A binder for this site on the DUF2218 domain-containing protein from Photobacterium has a mixed chemical problem to solve. Strands and loops place acidic side chains, which are costly to pull out of water, alongside aromatic and aliphatic ones that favor burial. One nanobody surface has to accommodate both.

Target sequence: MAKVHISQLHHTFQRALTDMVAGEAIEARTFKKDRGIVVLKQDVDYFIFKQFGFDNKTLTFDSVGLLKQLKKAIAKEFPRSNMAWIVHFEGVTLIETLSADHSPQPSLF

Starting nanobody: QLQLVESGGGLVQAGGSMRLSCAASRNIERYVLGWHRQAPGKQRELVAKIFSSNADYADSVKGRFTISRDNTKNTVYLQMNSLKVEDTAVYYCAAVPLGEEEPYWGQGTQVTVSS

Folding the sequences together gives this model.
Amino acid sequence: MAKVHISQLHHTFQRALTDMVAGEAIEARTFKKDRGIVVLKQDVDYFIFKQFGFDNKTLTFDSVGLLKQLKKAIAKEFPRSNMAWIVHFEGVTLIETLSADHSPQPSLF
Amino acid sequence: QLQLVESGGGLVQAGGSMRLSCAASRNIERYVLGWHRQAPGKQRELVAKIFSSNADYADSVKGRFTISRDNTKNTVYLQMNSLKVEDTAVYYCAAVPLGEEEPYWGQGTQVTVSS
């Protein structure tokens, strides 16, 4: 677990996306850990994105669309944050296992 | 805007096979495609999904069902083998655009597995 300044959070995600392999995920949370963003790489250019906090959504993206979404999601979930907690995961098959809001229901997709 | 039309359902004996088709009204490359099913008195559940060449399956159908796609025909398929009475349901084709939450749904096709 590491801390990253919010001004570098998008760049942190961008770098991680180039280095990730299938089954790897990266999570960013606010200091209180009540809001955040998770990205899971499913396959080449195939990512699952989960946002929780002010908005709660799970979406599928390619890398280009994901980077655009990450910019919006960081602004939404970290509007007054100075730092984010970063965690890296391996061997992830279901993004729901990484949710801060322990919703038991699997997504429709 | 996207329209999905399922076909291929019907009556089949347990242990048999059936192939469902779902024709889309436009190119399907930028959608996550899937099959869901709803048995009487039960909630609709995901059966299989595919994006590009990556497919996922519900545990109850893994090894028996295969999802595939043909982008040149804008069609997604569900090959169902070793059918069981428990597979009896209305099967729905679904498509979710990249970056969106709401699926487009087909009207469904009935699959009935008799013992």

All structures and binding outcomes here are computed, not measured. Numbering runs sequentially along each chain, without an antibody scheme. Each mutant is compared with the parent, the best design so far, and every swap is in the binder.

## Two valines

Q: What does V32L+V96T do?

A: Computed binding goes down. Both valines, in CDR1 and CDR3, rest against target F109. Afterwards L32 only grazes target Y46 and T60, T96 has no steady partner, and binder H36 and A94 also lose F109. Together the swaps appear to disrupt a nonpolar cluster around that ring.

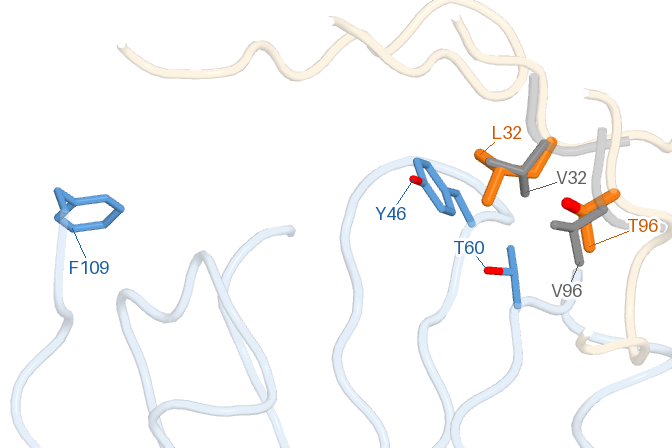
V32L+V96T near target Y46, T60 and F109, with old side chains gray, new ones orange and target residues blue. The close-ups each come from a single predicted structure, whose polar contacts are dashed; the discussion ignores those that don't recur across predictions.

## Amide to aliphatic in CDR2

Q: How does N54V fare?

A: It is predicted to be advantageous and becomes the parent. Asparagine hydrogen-bonds to target D43 and lies against D43 and Y46. Valine keeps the packing without the bond, suggesting that nonpolar contact is worth more here.

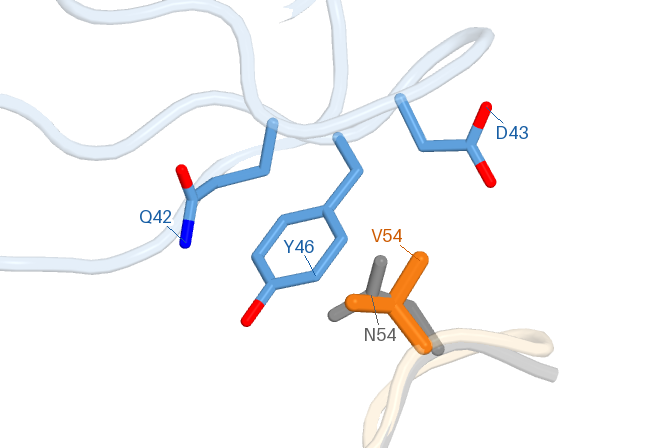
N54V beside target Q42, D43 and Y46.

## A ring at 56

Q: What happens with D56Y?

A: Computed binding drops. The CDR2 aspartate only brushes target Q42, whereas tyrosine reaches target L94. Binder L98 meanwhile loses target F61, which may offset the new contact.

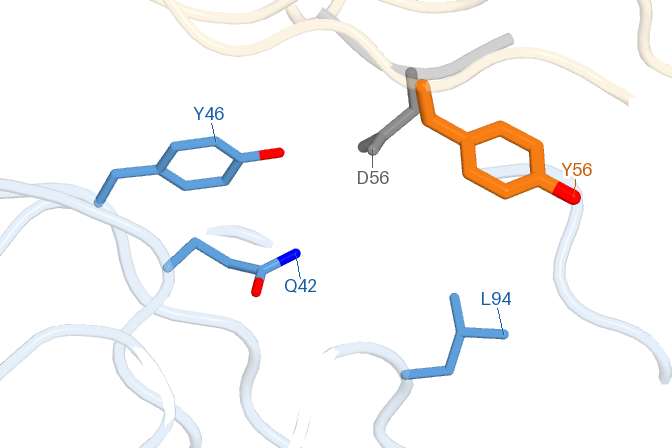
D56Y with target Q42, Y46 and L94.

## Neighbors in CDR2

Q: What comes of F51Y+S52R?

A: Computed binding goes up, and both swaps carry forward. The ring at 51 stays against target Y46, while position 52, previously without a steady partner, now skims target V44 and D45. Attraction between arginine and D45 is plausible, but neither swap is tested alone.

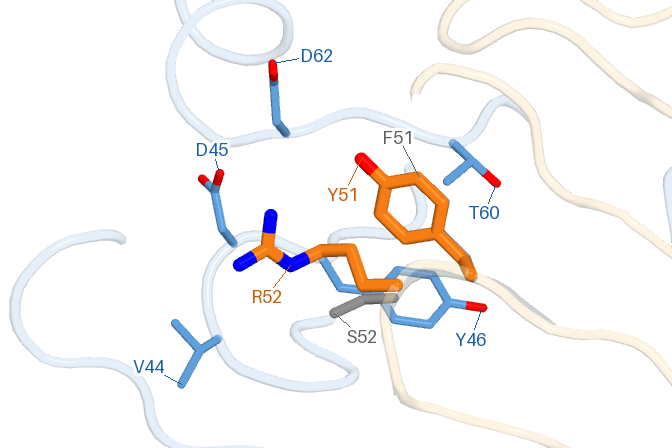
F51Y+S52R among target V44, D45, Y46, T60 and D62.

## Changes in two loops

Q: How does R52N+V96L+G99I turn out?

A: It is predicted to be severely damaging. In the parent, R52 lies near target D45, V96 meets target F109, and G99 forms a backbone hydrogen bond with target T60. Branched isoleucine might hinder that pairing, but the mutant cannot be placed reliably, so the cause stays open.

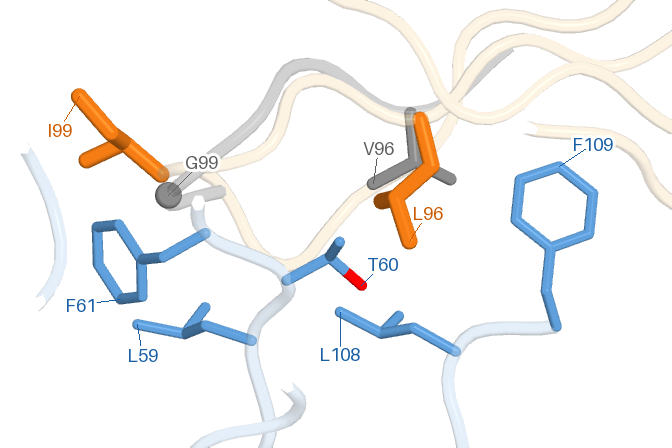
V96L+G99I overlaid on the parent's pose, near target L59, T60, F61, L108 and F109.

## Two charges and a valine

Q: What about R52S+V96L+E100V?

A: Computed binding falls steeply. Serine gives up arginine's light touch on target V44 and D45, L96 still meets target F109, and position 100 still grazes target L59. These modest contact changes do not explain so large a drop.

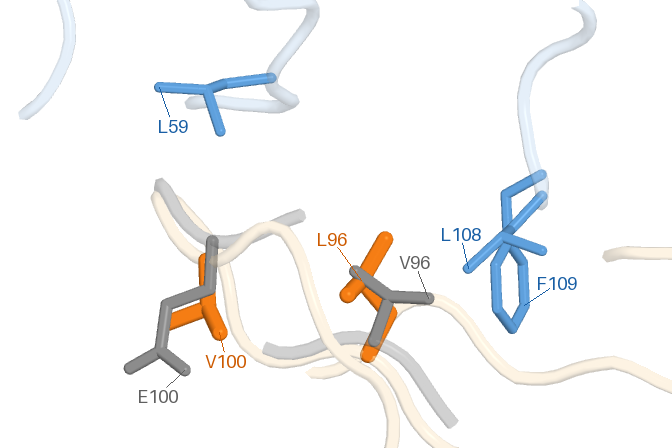
V96L+E100V beside target L59, L108 and F109.

## Polar groups at 51 and 96

Q: What is the effect of Y51Q+V96T?

A: The pair is predicted to be very damaging. Glutamine still lies against target Y46, though without a ring to offer, and threonine loses valine's contact with target F109. Both target aromatics probably prefer less polar partners.

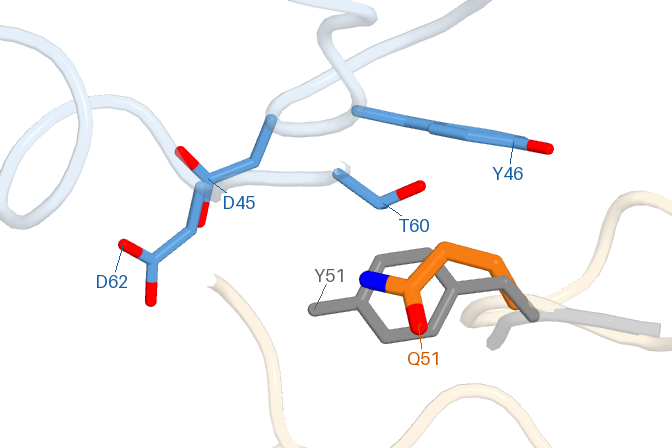
Y51Q with target D45, Y46, T60 and D62.

## Glycines in and out

Q: Where does G34S+R52G+G99Y lead?

A: Computed binding goes far down. Position 34 still skims target F109, and G52 only brushes target D43. Y99 keeps the backbone bond to target T60 and adds contacts with F61, D62 and G65, including a hydrogen bond to D62. However, the binder shifts, parting V54 from target Y46 and binder A94 from F109. The local gains may come at the expense of overall fit.

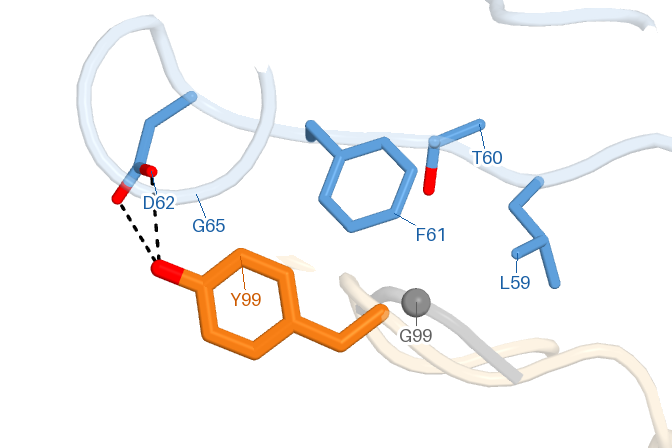
G99Y among target L59, T60, F61, D62 and G65.

## Three in a row

Q: What does V54Y+A55T+D56Y do?

A: Computed binding rises, making this the new parent. Y54 keeps valine's contacts with target D43 and Y46 and extends to Q42. Y56 lies against target T93 and L94, while position 55 still has no steady partner.

The binder also shifts against the target's C-terminal tail. Binder V32, H36 and K49 leave F109; V32 picks up target Y46 and L108, and H36 gains P106. Since D56Y alone lowers computed binding, its value may depend on its neighbors.

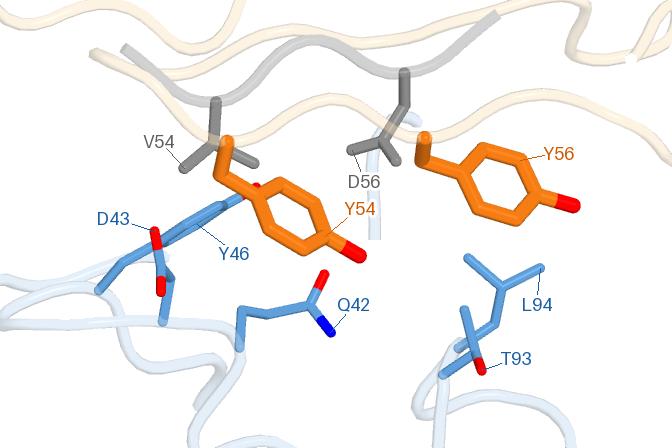
V54Y+D56Y with target Q42, D43, Y46, T93 and L94.

## One ring and two CDR3 positions

Q: How does Y56F+L98N+E101Y fare?

A: Predicted binding suffers badly. In the parent, Y56 meets target T93 and L94, L98 covers target T60 to D62, and E101 lies along target K57 while hydrogen-bonding to the T58 backbone. No dependable arrangement emerges for the mutant, so the loss cannot be traced to one swap.

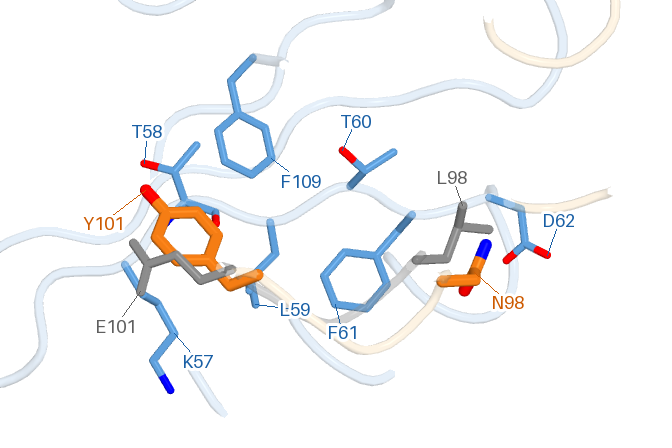
L98N+E101Y overlaid on the parent's pose, along target K57 to D62 and F109.

## The glutamate at 100

Q: What happens with E100V?

A: It is predicted to be damaging. Either side chain only grazes target T58, L59 and F109, yet binder R30 loses its salt bridge to target D62. The effect therefore looks indirect.

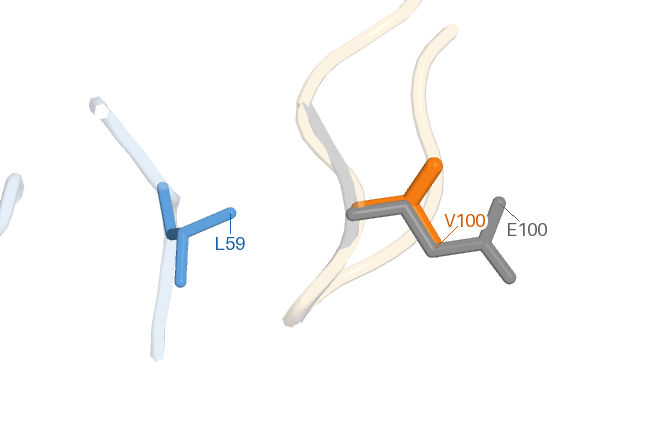
E100V beside target L59.

## Ring to amide at 54

Q: What comes of Y54N?

A: Computed binding drops sharply. Asparagine restores the hydrogen bond to target D43 but loses tyrosine's packing with Q42. Binder V32 and H36 return to target F109, giving up their respective contacts with L108 and P106. This single swap suggests that the large ring helps set how the whole binder sits.

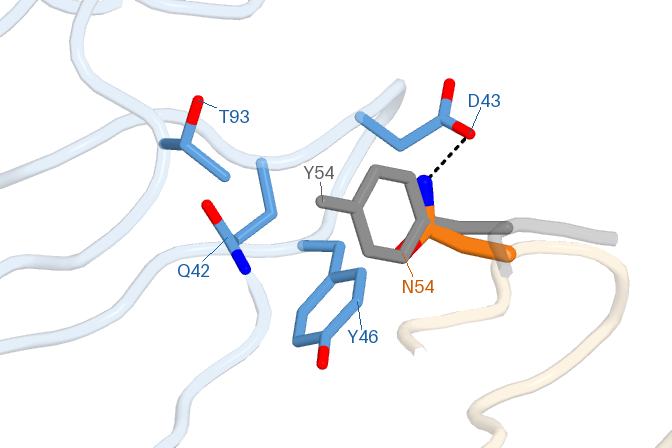
Y54N with target Q42, D43, Y46 and T93.

## A swap in each CDR

Q: How does L33I+K49L+G99H turn out?

A: The combination is predicted to be highly damaging. The parent's L33 hardly reaches target L108, and G99 pairs with the target T60 backbone. K49 hydrogen-bonds to target Q42 and the L108 backbone, which a leucine side chain cannot do. That may contribute, though the mutant's placement is too uncertain to tell.

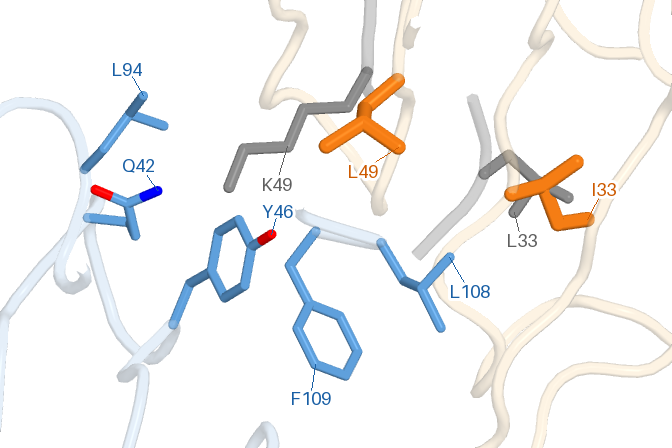
L33I+K49L near target Q42, Y46, L94, L108 and F109.

## Neutral side chains at 49 and 101

Q: What about K49M+E101N?

A: Computed binding goes down a long way. Methionine resembles lysine in shape but lacks the amine; it loses both hydrogen bonds and settles against target P106 and F109. N101 trades target K57 and T58 for L59, and the binder shifts. Losing polar anchors in two loops is a likely cause.

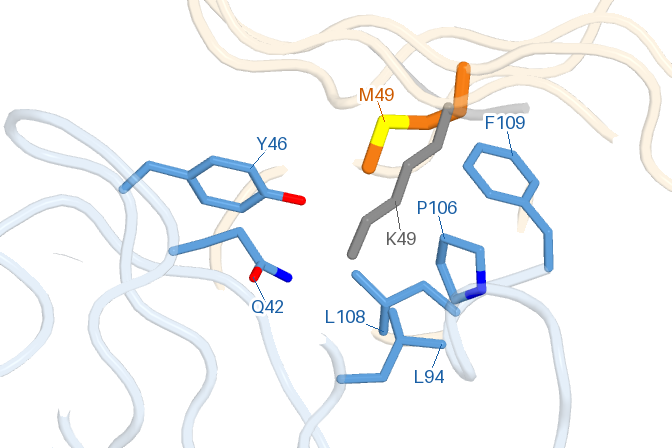
K49M among target Q42, Y46, L94, P106, L108 and F109.

## Aromatics at 49 and 54

Q: Where does K49F+Y54H lead?

A: To a large fall in computed binding. F49 meets target F109 in place of lysine's hydrogen bonds, and the smaller H54 keeps only target Y46. Neither now holds target Q42, which may be part of the cost.

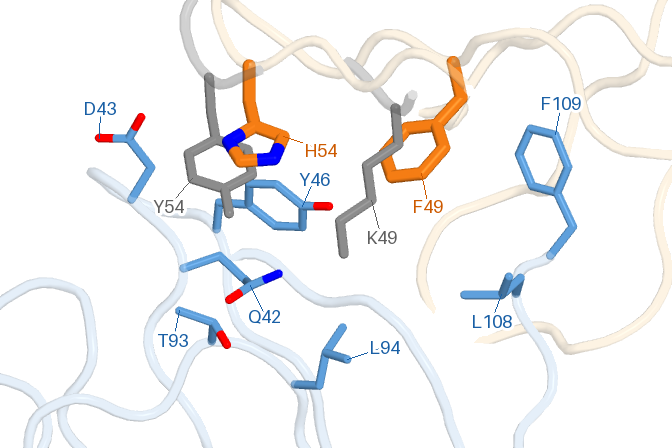
K49F+Y54H with target Q42, D43, Y46, T93, L94, L108 and F109.

## An extra carbon at 96

Q: What does V96L do by itself?

A: Computed binding goes down. Valine sits against target L108, whereas leucine takes F109, as do binder V32 and H36. V32 also loses target T60 and L108. The added bulk seems to favor a different seating of the tail.

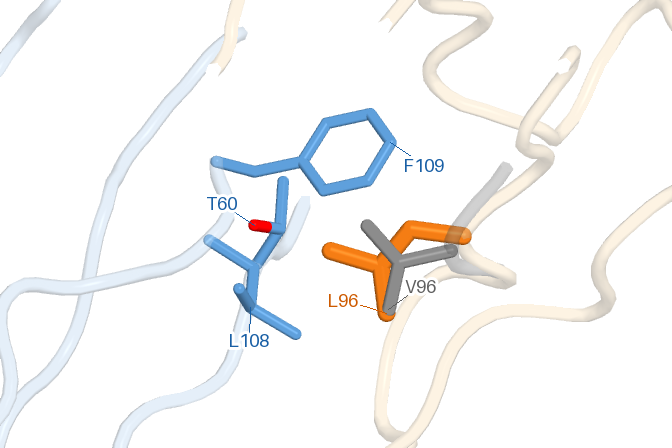
V96L beside target T60, L108 and F109.

## Amine to amide at 49

Q: What is the effect of K49Q?

A: It is predicted to be strongly damaging. Glutamine touches target L108 and F109 but makes neither of lysine's hydrogen bonds, and binder H36 loses target P106 and S107. Polarity alone appears insufficient; lysine's reach and charged tip probably matter.

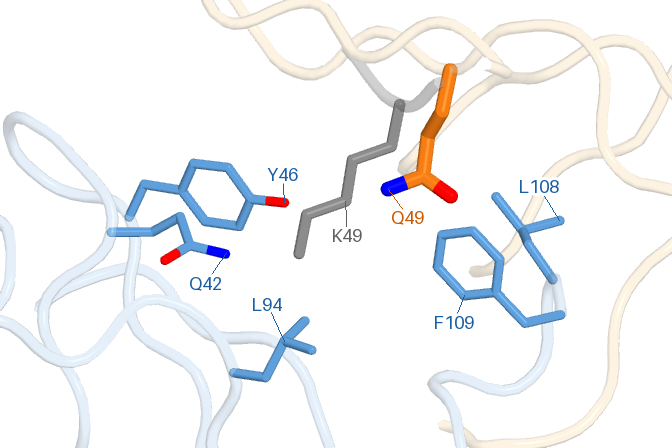
K49Q near target Q42, Y46, L94, L108 and F109.

## Positions 56, 99 and 101

Q: How does Y56L+G99Y+E101I fare?

A: Computed binding plunges. The swaps remove the ring facing target T93 and L94, add bulk where the binder pairs with target T60, and replace the glutamate bonded to target T58. With no trustworthy model of this complex, their separate effects are unknown.

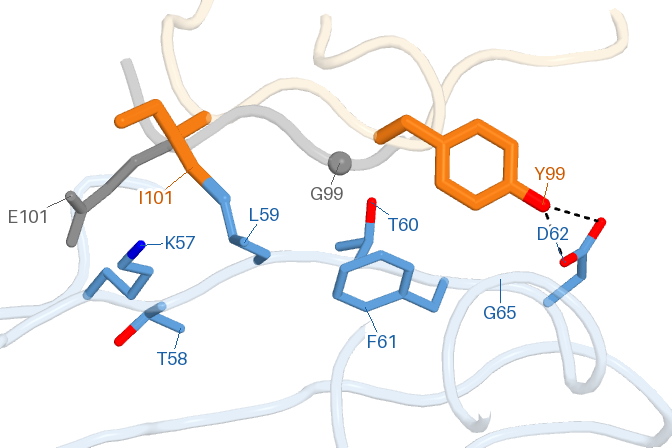
G99Y+E101I along target K57 to D62 and G65.

## What this target wants

The best design is the V54Y+A55T+D56Y mutant. Relative to the start it carries F51Y+S52R+N54Y+A55T+D56Y, with far higher computed binding and a confidently predicted interface.

Final sequence: QLQLVESGGGLVQAGGSMRLSCAASRNIERYVLGWHRQAPGKQRELVAKIYRSYTYYADSVKGRFTISRDNTKNTVYLQMNSLKVEDTAVYYCAAVPLGEEEPYWGQGTQVTVSS

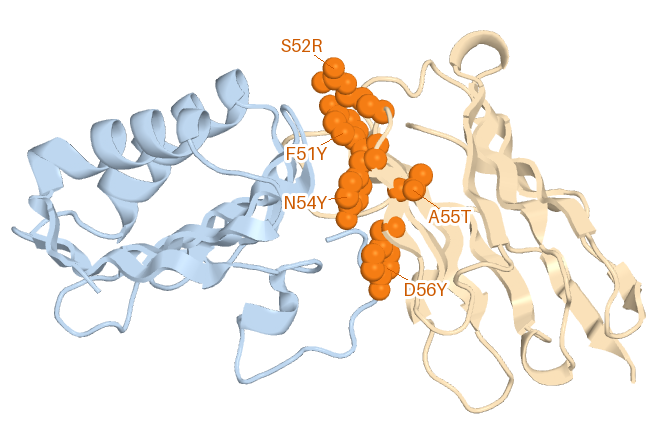
The whole final complex, with the target pale blue, the binder pale orange and side chains that differ from the start as orange spheres.

The predictions most clearly favor lysine at 49 and tyrosine at 54, where single swaps cost heavily. K49 bridges target Q42 and the L108 backbone, and Y54 spreads over target Q42, D43 and Y46. Around them, Y51 meets target Y46, R52 forms a salt bridge with target D45, and Y56 covers target T93 and L94, though these three earn their places only in combinations.

At the target's tail, the models favor compact nonpolar side chains. Binder V32, A94 and V96 surround L108, while the framework's H36, R44 and W105 meet P106. Along the target stretch from K57 to D62, they favor keeping the binder's nonpolar L98, backbone-pairing G99, acidic E100 and E101, and salt-bridging R30.

The changes to avoid, by these predictions, are replacing K49, shrinking Y54 and enlarging V96. Threonine at 96, bulk at 99 and neutral residues at 101 also deserve caution, although each appears only alongside other swaps. A new contact is best judged by what happens to the rest of the modelled interface.